An arginine, long, flexible and positively charged, stood on a helix at the site considered here, part of the putative damage-inducible protein DinB from Marinoscillum. The binder was a helical minibinder of 75 residues. All structures and binding outcomes described here were predicted by computation, and none was measured.

Target sequence: MNLREIIDQLNEVYDGEPWFGNSISTYLQEIEPELLSKHLGTGHSIGQIISHMIAWREYVIGKLTGLDLKIEVGGENDWESRQFEPADKTELYSKFKSTQKRLNSLLSEHTDELLGKTVPNHTITFEKLLCGIIQHDIYHLGQIYLLKSSK

Starting binder sequence: SEREEIKYELYMYVDVDLNPEQKERALAIIDRLPVRAARKFLIKLIVFLDDIDEGDTEAINAFLEAYEAYVEANQ

Structure prediction before any mutation:
């Protein structure tokens, strides 16, 4: 997969018409704000899942810009522990949208040569990382759909 | 520090929407506000930039001016 195809997939999942259903943007715009606190058992809430998706997008942006951003798996910068309230919806939506704008801006400055480069302080390539963030978004969007429909 | 985290988030979320002068003004506001207020300022800026037309320099400047006036009044 070349860089243009990766960018196209990133945008398709975010605000296009992905084959599997609603885009991220459509879902974030339409979700009832009261659902942000919804969770099953001791699991993460919808708001926490959205925050987690944003955090890993921040991680990818950090690697593209040379910032030494570290996420401690299971820690606060991986999963925010706070309770998300209805008023937090606009913050989450705007932050998510900003990460998409930032990713588009950064990736437009690169060529396919980026894809073969090793991610700083990692053993994986940028191709793996960028494909990975697309997969991560879809994975968690599926979890949010399930939570929204659950009782 | 938490203030440095707020500045990092400015770079992460709003940098592409601000010109260099506006960015310098936003950083100065973050430096002069108490940390809790600086975090609230950043969140409001992120939401504000999403709500206005792209490149609306006058709107962004008015937003920054309001916070600069608040900071000056509370010296």
């Amino acid at each position: 997969m070349n860089l243009r195809e990766i960018i196209d997939q990133l945008n398709e999942v975010y605000d296009g018409e992905p084959w599997f259903g609603n885009s991220i943007s459509t879902y974030l715009q339409e979700i009832e704000p009261e659902l942000l606190s919804k969770h099953l058992g001791t699991g993460h809430s919808i708001g926490q899942i959205i925050s987690h998706m944003i955090a890993w997008r921040e991680y990818v942006i950090g690697k593209l810009t040379g910032l030494d951003l570290k996420i401690e798996v299971g820690g606060e910068n991986d999963w925010e522990s706070r309770q998300f309230e209805p008023a937090d919806k606009t913050e989450l939506y705007s932050k998510f949208k900003s990460t998409q704008k930032r990713l588009n801006s950064l990736l437009s400055e690169h060529t396919d040569e980026l894809l073969g480069k090793t991610v700083p302080n990692h053993t994986i390539t940028f191709e793996k990382l960028l494909c990975g963030i697309i997969q991560h978004d879809i994975y968690h969007l599926g979890q949010i759909y399930l939570l929204k429909s659950s009782k | 520090s938490e203030r440095e985290e707020i500045k990092y988030e400015l770079y992460m979320y709003v940098d592409v929407d601000l010109n260099p002068e506006q960015k310098e003004r936003a950083l100065a506001i973050i430096d002069r506000l108490p940390v809790r207020a600086a975090r609230k300022f950043l969140i409001k800026l992120i939401v504000f930039l999403d709500d206005i037309d792209e490149g609306d320099t006058e709107a962004i400047n008015a937003f920054l001016e309001a916070y600069e006036a608040y900071v000056e009044a509370n010296q």

Each step made substitutions in the baseline, the best binder up to that point. The starting design, which had no reliably modelled position on the target, was the initial baseline.

Step 1, Tyr13 to Gln in helix 1 and Ile46 to Leu in helix 3, was predicted to be deleterious. It removed an aromatic ring and reshaped an aliphatic side chain, but without a dependable pose before or after, no contact explained the result.

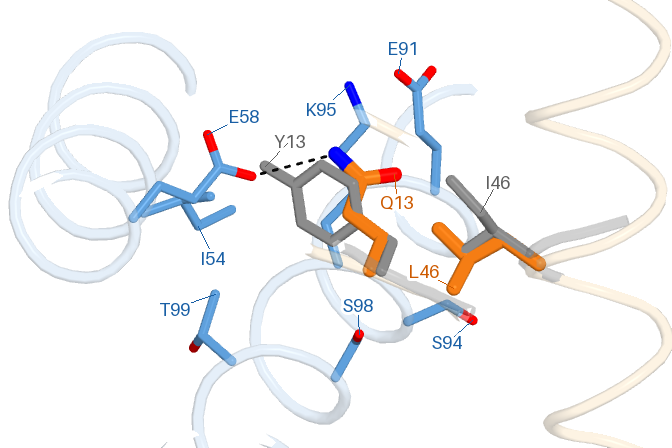
Tyr13 to Gln and Ile46 to Leu, with old side chains gray, new ones orange, and target residues, including Glu58, Ser94 and Lys95, blue. Dashes in these pictures mark polar contacts in a single prediction; a bond that most other predictions lack is treated as absent in the text.

Step 2 combined Met12 to Leu in helix 1 with Asp15 to Thr in the following loop and was predicted to be deleterious. Position 12 stayed hydrophobic while the loop lost a negative charge, and the binder's placement remained uncertain.

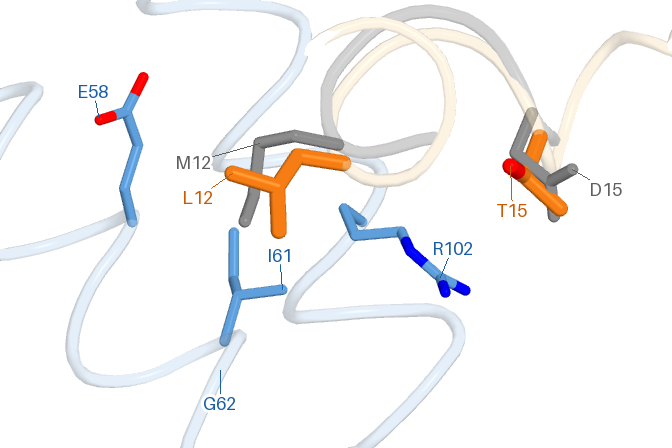
Met12 to Leu and Asp15 to Thr, with target Glu58, Ile61 and Arg102.

In step 3, Tyr8 to Phe and Glu9 to Asp were together predicted to be deleterious. These conservative helix 1 changes removed a hydroxyl and shortened an acidic side chain, without yielding a defined interface.

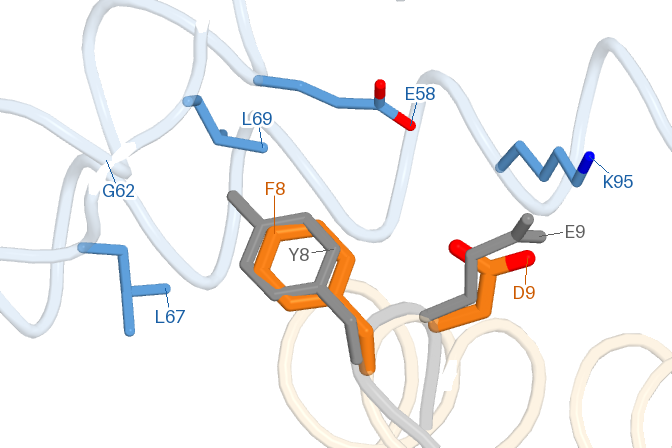
Tyr8 to Phe and Glu9 to Asp, with target Glu58, Leu67 and Leu69.

Asp15 to Pro with Ile43 to Asp, step 4, was predicted to be deleterious. Proline restricts a loop's backbone, and aspartate might have been unfavorable within helix 3, but no trustworthy contacts supported either explanation.

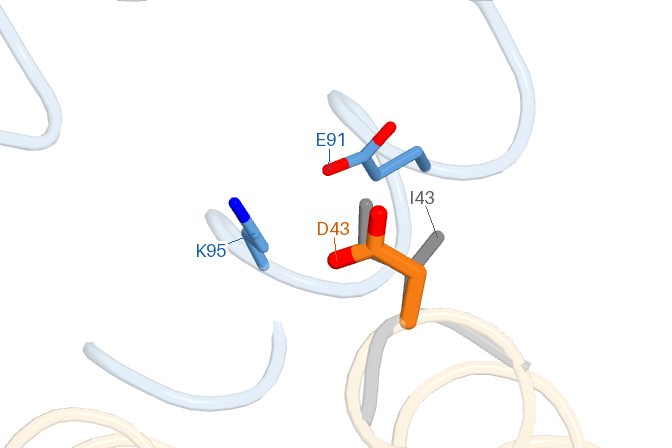
Ile43 to Asp, with target Glu91 and Lys95.

Step 5, Tyr13 to Met and Asp15 to Ser, was predicted to be deleterious. A flexible hydrophobic chain replaced the ring and a small hydroxyl group replaced the acid, leaving the pose unresolved.

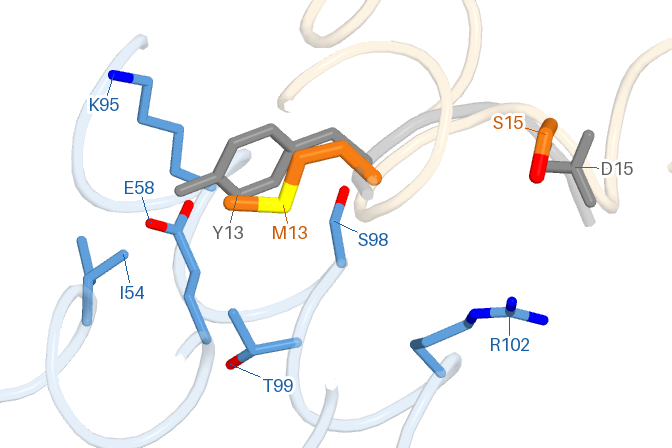
Tyr13 to Met and Asp15 to Ser, with target Glu58, Ser98 and Arg102.

For step 6, Tyr13 to Glu and Asp17 to Ser, the predicted effect was deleterious. The pair effectively moved a negative charge from the loop onto helix 1, and the binder still had no clear placement.

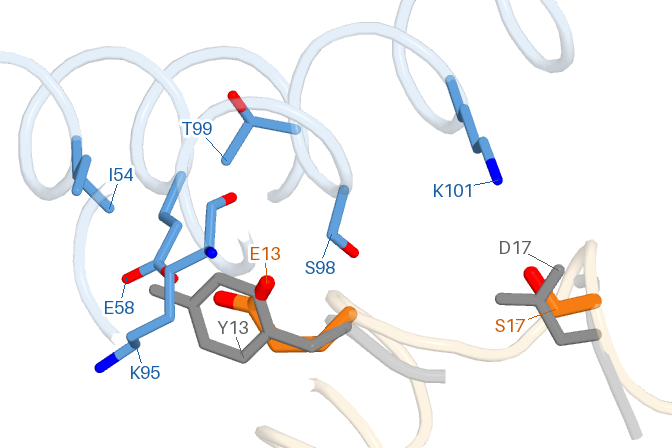
Tyr13 to Glu and Asp17 to Ser, with target Glu58, Lys95 and Lys101.

Step 7 paired Asp17 to Glu in the loop with Asp50 to Glu in helix 3 and was predicted to be deleterious. Both acids kept their charge and grew by one methylene. The uncertain models did not show why this mattered.

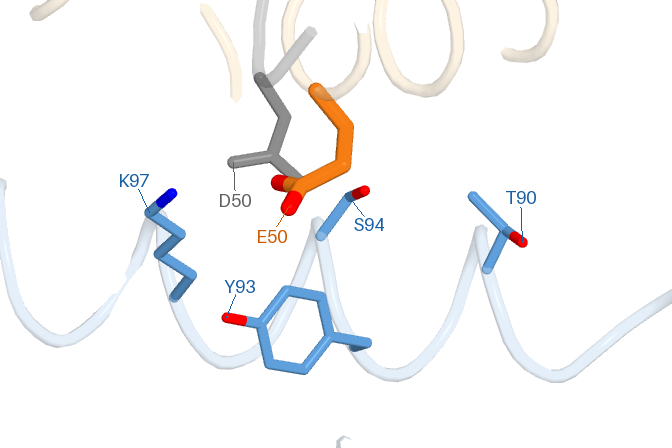
Asp50 to Glu, with target Tyr93, Ser94 and Lys97.

Tyr8 to Met and Tyr13 to Ser, in step 8, were predicted to be deleterious. Helix 1 lost two aromatic rings, and no credible binding arrangement emerged.

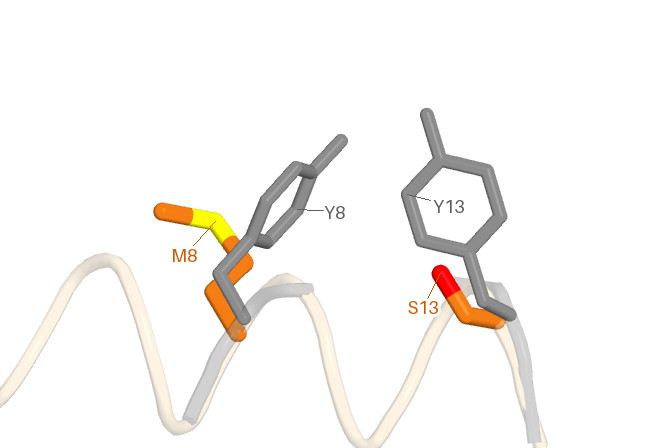
Tyr8 to Met and Tyr13 to Ser, with the old binder overlaid on the new pose and no target residue near enough to draw.

Step 9, Ile46 to Glu and Val47 to His, was predicted to be deleterious. Neighboring hydrophobic residues on helix 3 became polar, though the pose was too doubtful to identify any lost contact.

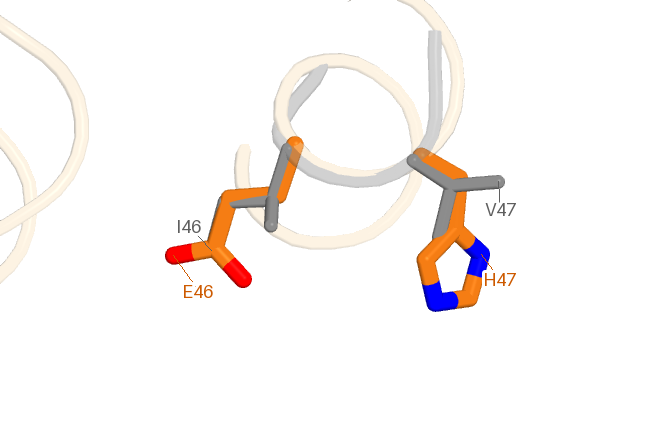
Ile46 to Glu and Val47 to His, with the old binder overlaid on the new pose and no target residue within drawing range.

In step 10, Tyr13 to Trp with Val47 to His was predicted to be deleterious. Position 13 remained aromatic but grew larger. The placement stayed ambiguous, and the effect of the ring could not be separated from that of the histidine.

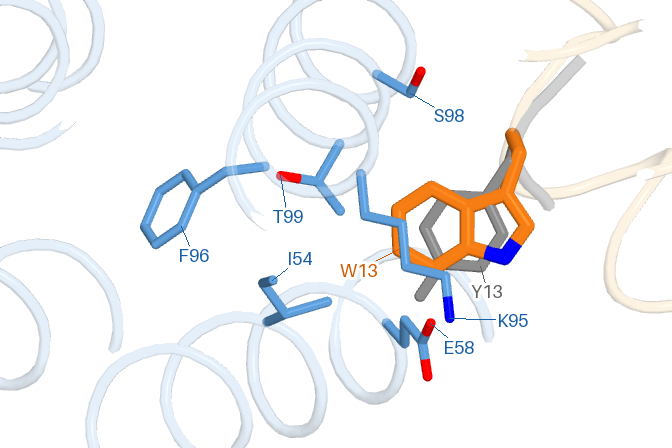
Tyr13 to Trp, with target Ile54, Glu58, Lys95 and Phe96.

Step 11 introduced Val47 to Leu and Asp50 to Glu, which were predicted to be deleterious. Both helix 3 side chains lengthened without changing character, so size may have mattered, but there was no firm interface against which to check this.

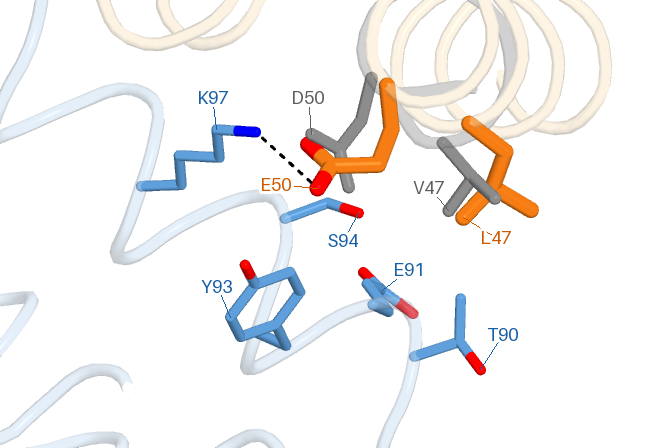
Val47 to Leu and Asp50 to Glu, with target Thr90, Glu91, Ser94 and Lys97.

Met12 to Arg with Ile46 to Gln, step 12, was predicted to be deleterious. Hydrophobic side chains gave way to a charged one and a polar one, again without a settled pose.

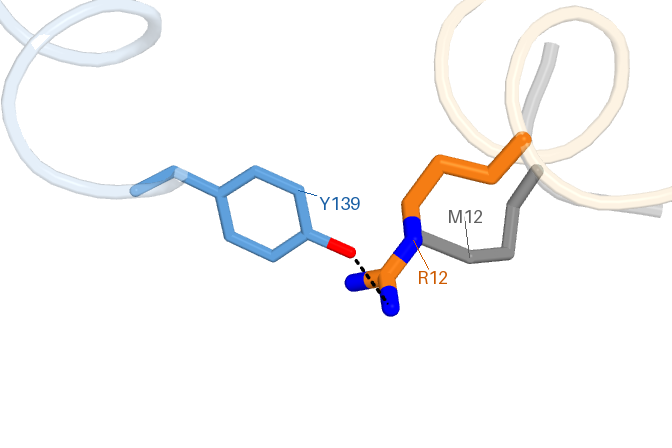
Met12 to Arg, with target Tyr139 and the old binder overlaid on the new pose.

Step 13, Tyr8 to Ile and Val16 to Tyr, was predicted to be neutral. Helix 1 lost a ring and the loop gained one, with the contacts still undetermined. The starting design remained the baseline.

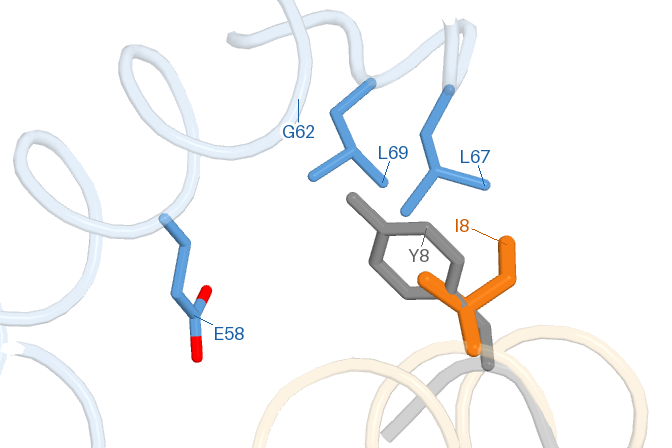
Tyr8 to Ile, with target Glu58, Leu67 and Leu69.

In step 14, Tyr8 to Gln and Met12 to Ile were predicted to be beneficial. The previously unplaced binder now had a defined interface. Its Gln8 lay against target Leu69, while Ile12 nestled among target Glu58, Ile61, Leu67 and Leu69 and made a backbone hydrogen bond to target Arg102. The branched isoleucine plausibly suited this largely hydrophobic patch. Hydrophobicity alone was an incomplete explanation, since methionine and the leucine of step 2 shared it, so shape or the accompanying substitution may have mattered. Both substitutions entered the baseline.

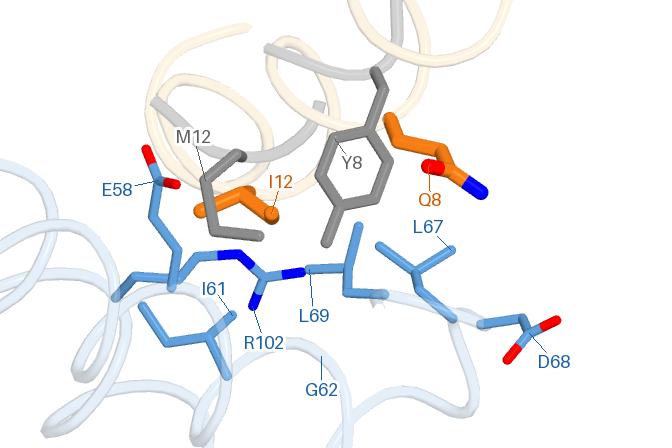
Tyr8 to Gln and Met12 to Ile, with target Ile61, Leu67, Leu69 and Arg102.

Step 15, Glu9 to Lys and Val16 to Leu, was predicted to be strongly beneficial. Binder Glu9 had sat close to the like charge of target Glu58, whereas Lys9 rested against that residue and formed a salt bridge with it. Turning repulsion into attraction was a likely source of the gain, consistent with step 3, where aspartate had preserved the negative charge. In the binder loop, Leu16 contacted target Arg102 as valine had, and its contribution was not isolated. Both substitutions were carried forward.

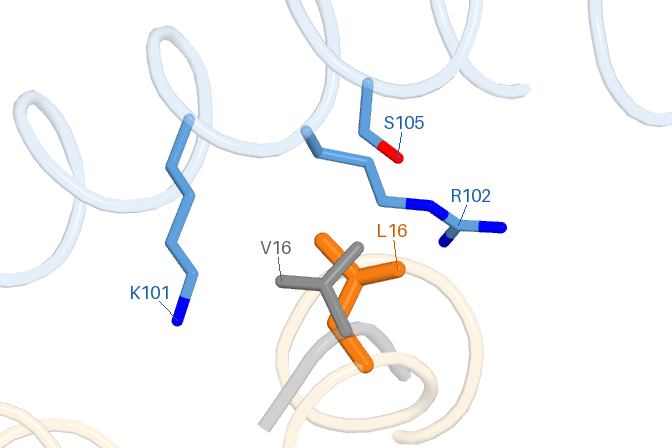
Val16 to Leu, with target Lys101, Arg102 and Ser105.

Tyr11 to Glu and Ile43 to Ser, in step 16, were predicted to be beneficial. Binder position 11 kept its backbone hydrogen bond to target Arg102. Ser43 preserved the contact that isoleucine had made with target Glu91 and added a hydrogen bond to it. A small hydroxyl donor probably suited this carboxylate better than a hydrocarbon or the aspartate of step 4, although neither substitution was tested alone.

Elsewhere, binder Gln8, Asp15 and Val47 picked up packing against target Leu69, Arg102 and Glu91, respectively, while binder Tyr13 lost a backbone hydrogen bond to target Ser98. This variant became the baseline.

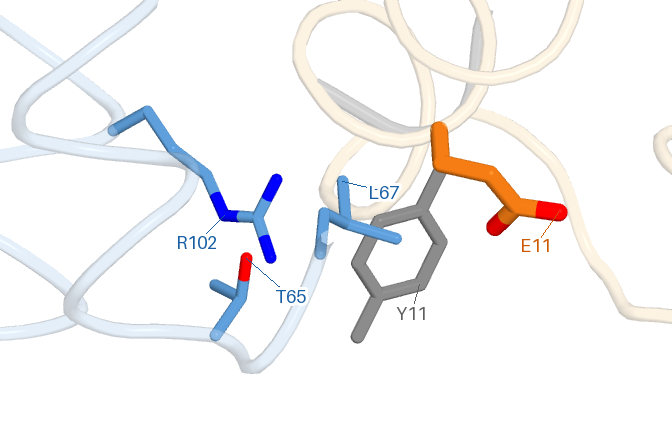
Tyr11 to Glu, with target Thr65, Leu67 and Arg102.

Step 17, Val47 to Ala and Glu54 to Arg, was predicted to be strongly deleterious. Binder Val47 had packed against target Thr90 and Glu91, but alanine only grazed target Ser94. In a binder loop, Glu54 had brushed target Lys101, while arginine found no lasting partner. Binder Glu11 also lost its backbone hydrogen bond to target Arg102, and Leu16 its contact with target Lys101. Reduced packing, a new positive charge near a lysine, or both may have unsettled the wider interface. Neither substitution was kept.

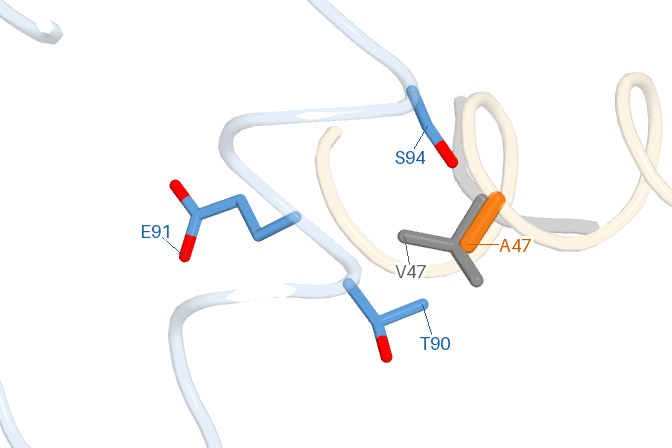
Val47 to Ala, with target Thr90, Glu91 and Ser94.

In step 18, Asp31 to Ala in helix 2 and Val35 to Ile in helix 3 were predicted to be neutral. Neither position consistently touched the target before or after, which probably accounted for the result. The baseline was unchanged.

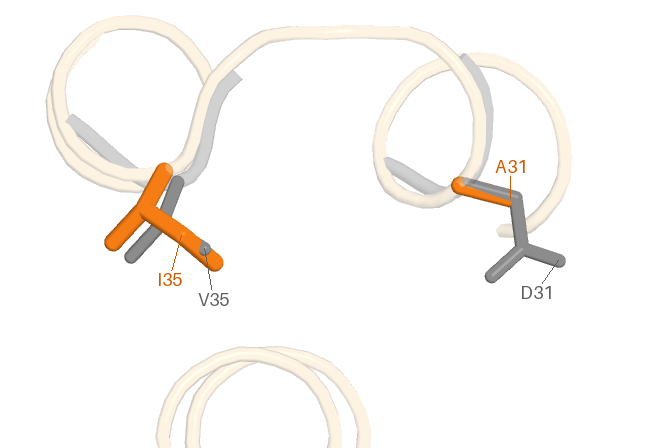
Asp31 to Ala and Val35 to Ile, with no target residue close enough to show.

The best design overall came from step 16 and carried Tyr8 to Gln, Glu9 to Lys, Tyr11 to Glu, Met12 to Ile, Val16 to Leu and Ile43 to Ser. Together these were predicted to be strongly beneficial relative to the start, and the interface was modelled with confidence.

Final binder sequence: SEREEIKQKLEIYVDLDLNPEQKERALAIIDRLPVRAARKFLSKLIVFLDDIDEGDTEAINAFLEAYEAYVEANQ

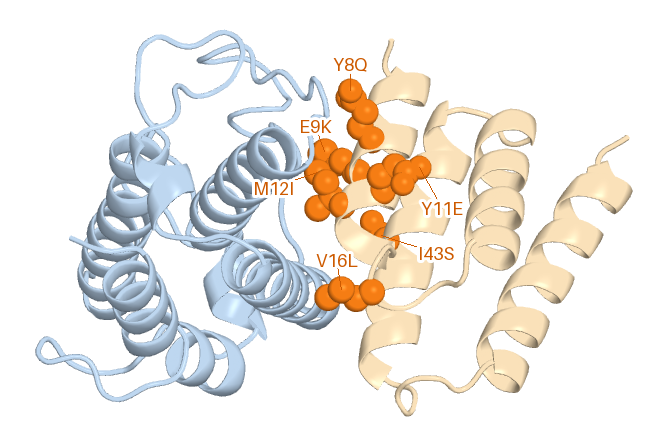
The final complex, with the target pale blue, the binder pale orange and side chains that differ from the start shown as orange spheres.

The predictions favored an interface built from binder helix 1, the following loop and helix 3. On helix 1, this meant a branched hydrophobic residue at position 12 against target Ile61 and Leu67, and a positive charge at 9 opposite target Glu58. Binder Gln8 contacted target Leu69 and hydrogen-bonded to the backbone of target Asp68. Binder Tyr13 offered a hydrogen bond to target Glu58 and packing against target Lys95, Ser98 and Thr99. Target Arg102 was held by the backbone of binder residues 11 and 12, a salt bridge from Asp15 and the aliphatic Leu16, which also reached target Lys101 and Ser105.

On helix 3, the favored design had a small hydrogen-bond donor at 43 for target Glu91, branched hydrophobic residues at 46 and 47 along target Thr90, Glu91, Ser94 and Lys95, and a short acid at 50 for target Ser94 and Lys97.

Because substitutions came in pairs, often before any pose was reliable, preferences at single positions remained inferences. With that caveat, the predictions argued against placing acids opposite target Glu58 or Glu91, replacing binder Tyr13, Asp15 or Ile46, lengthening binder Asp50, or shrinking binder Val47 while making position 54 positive.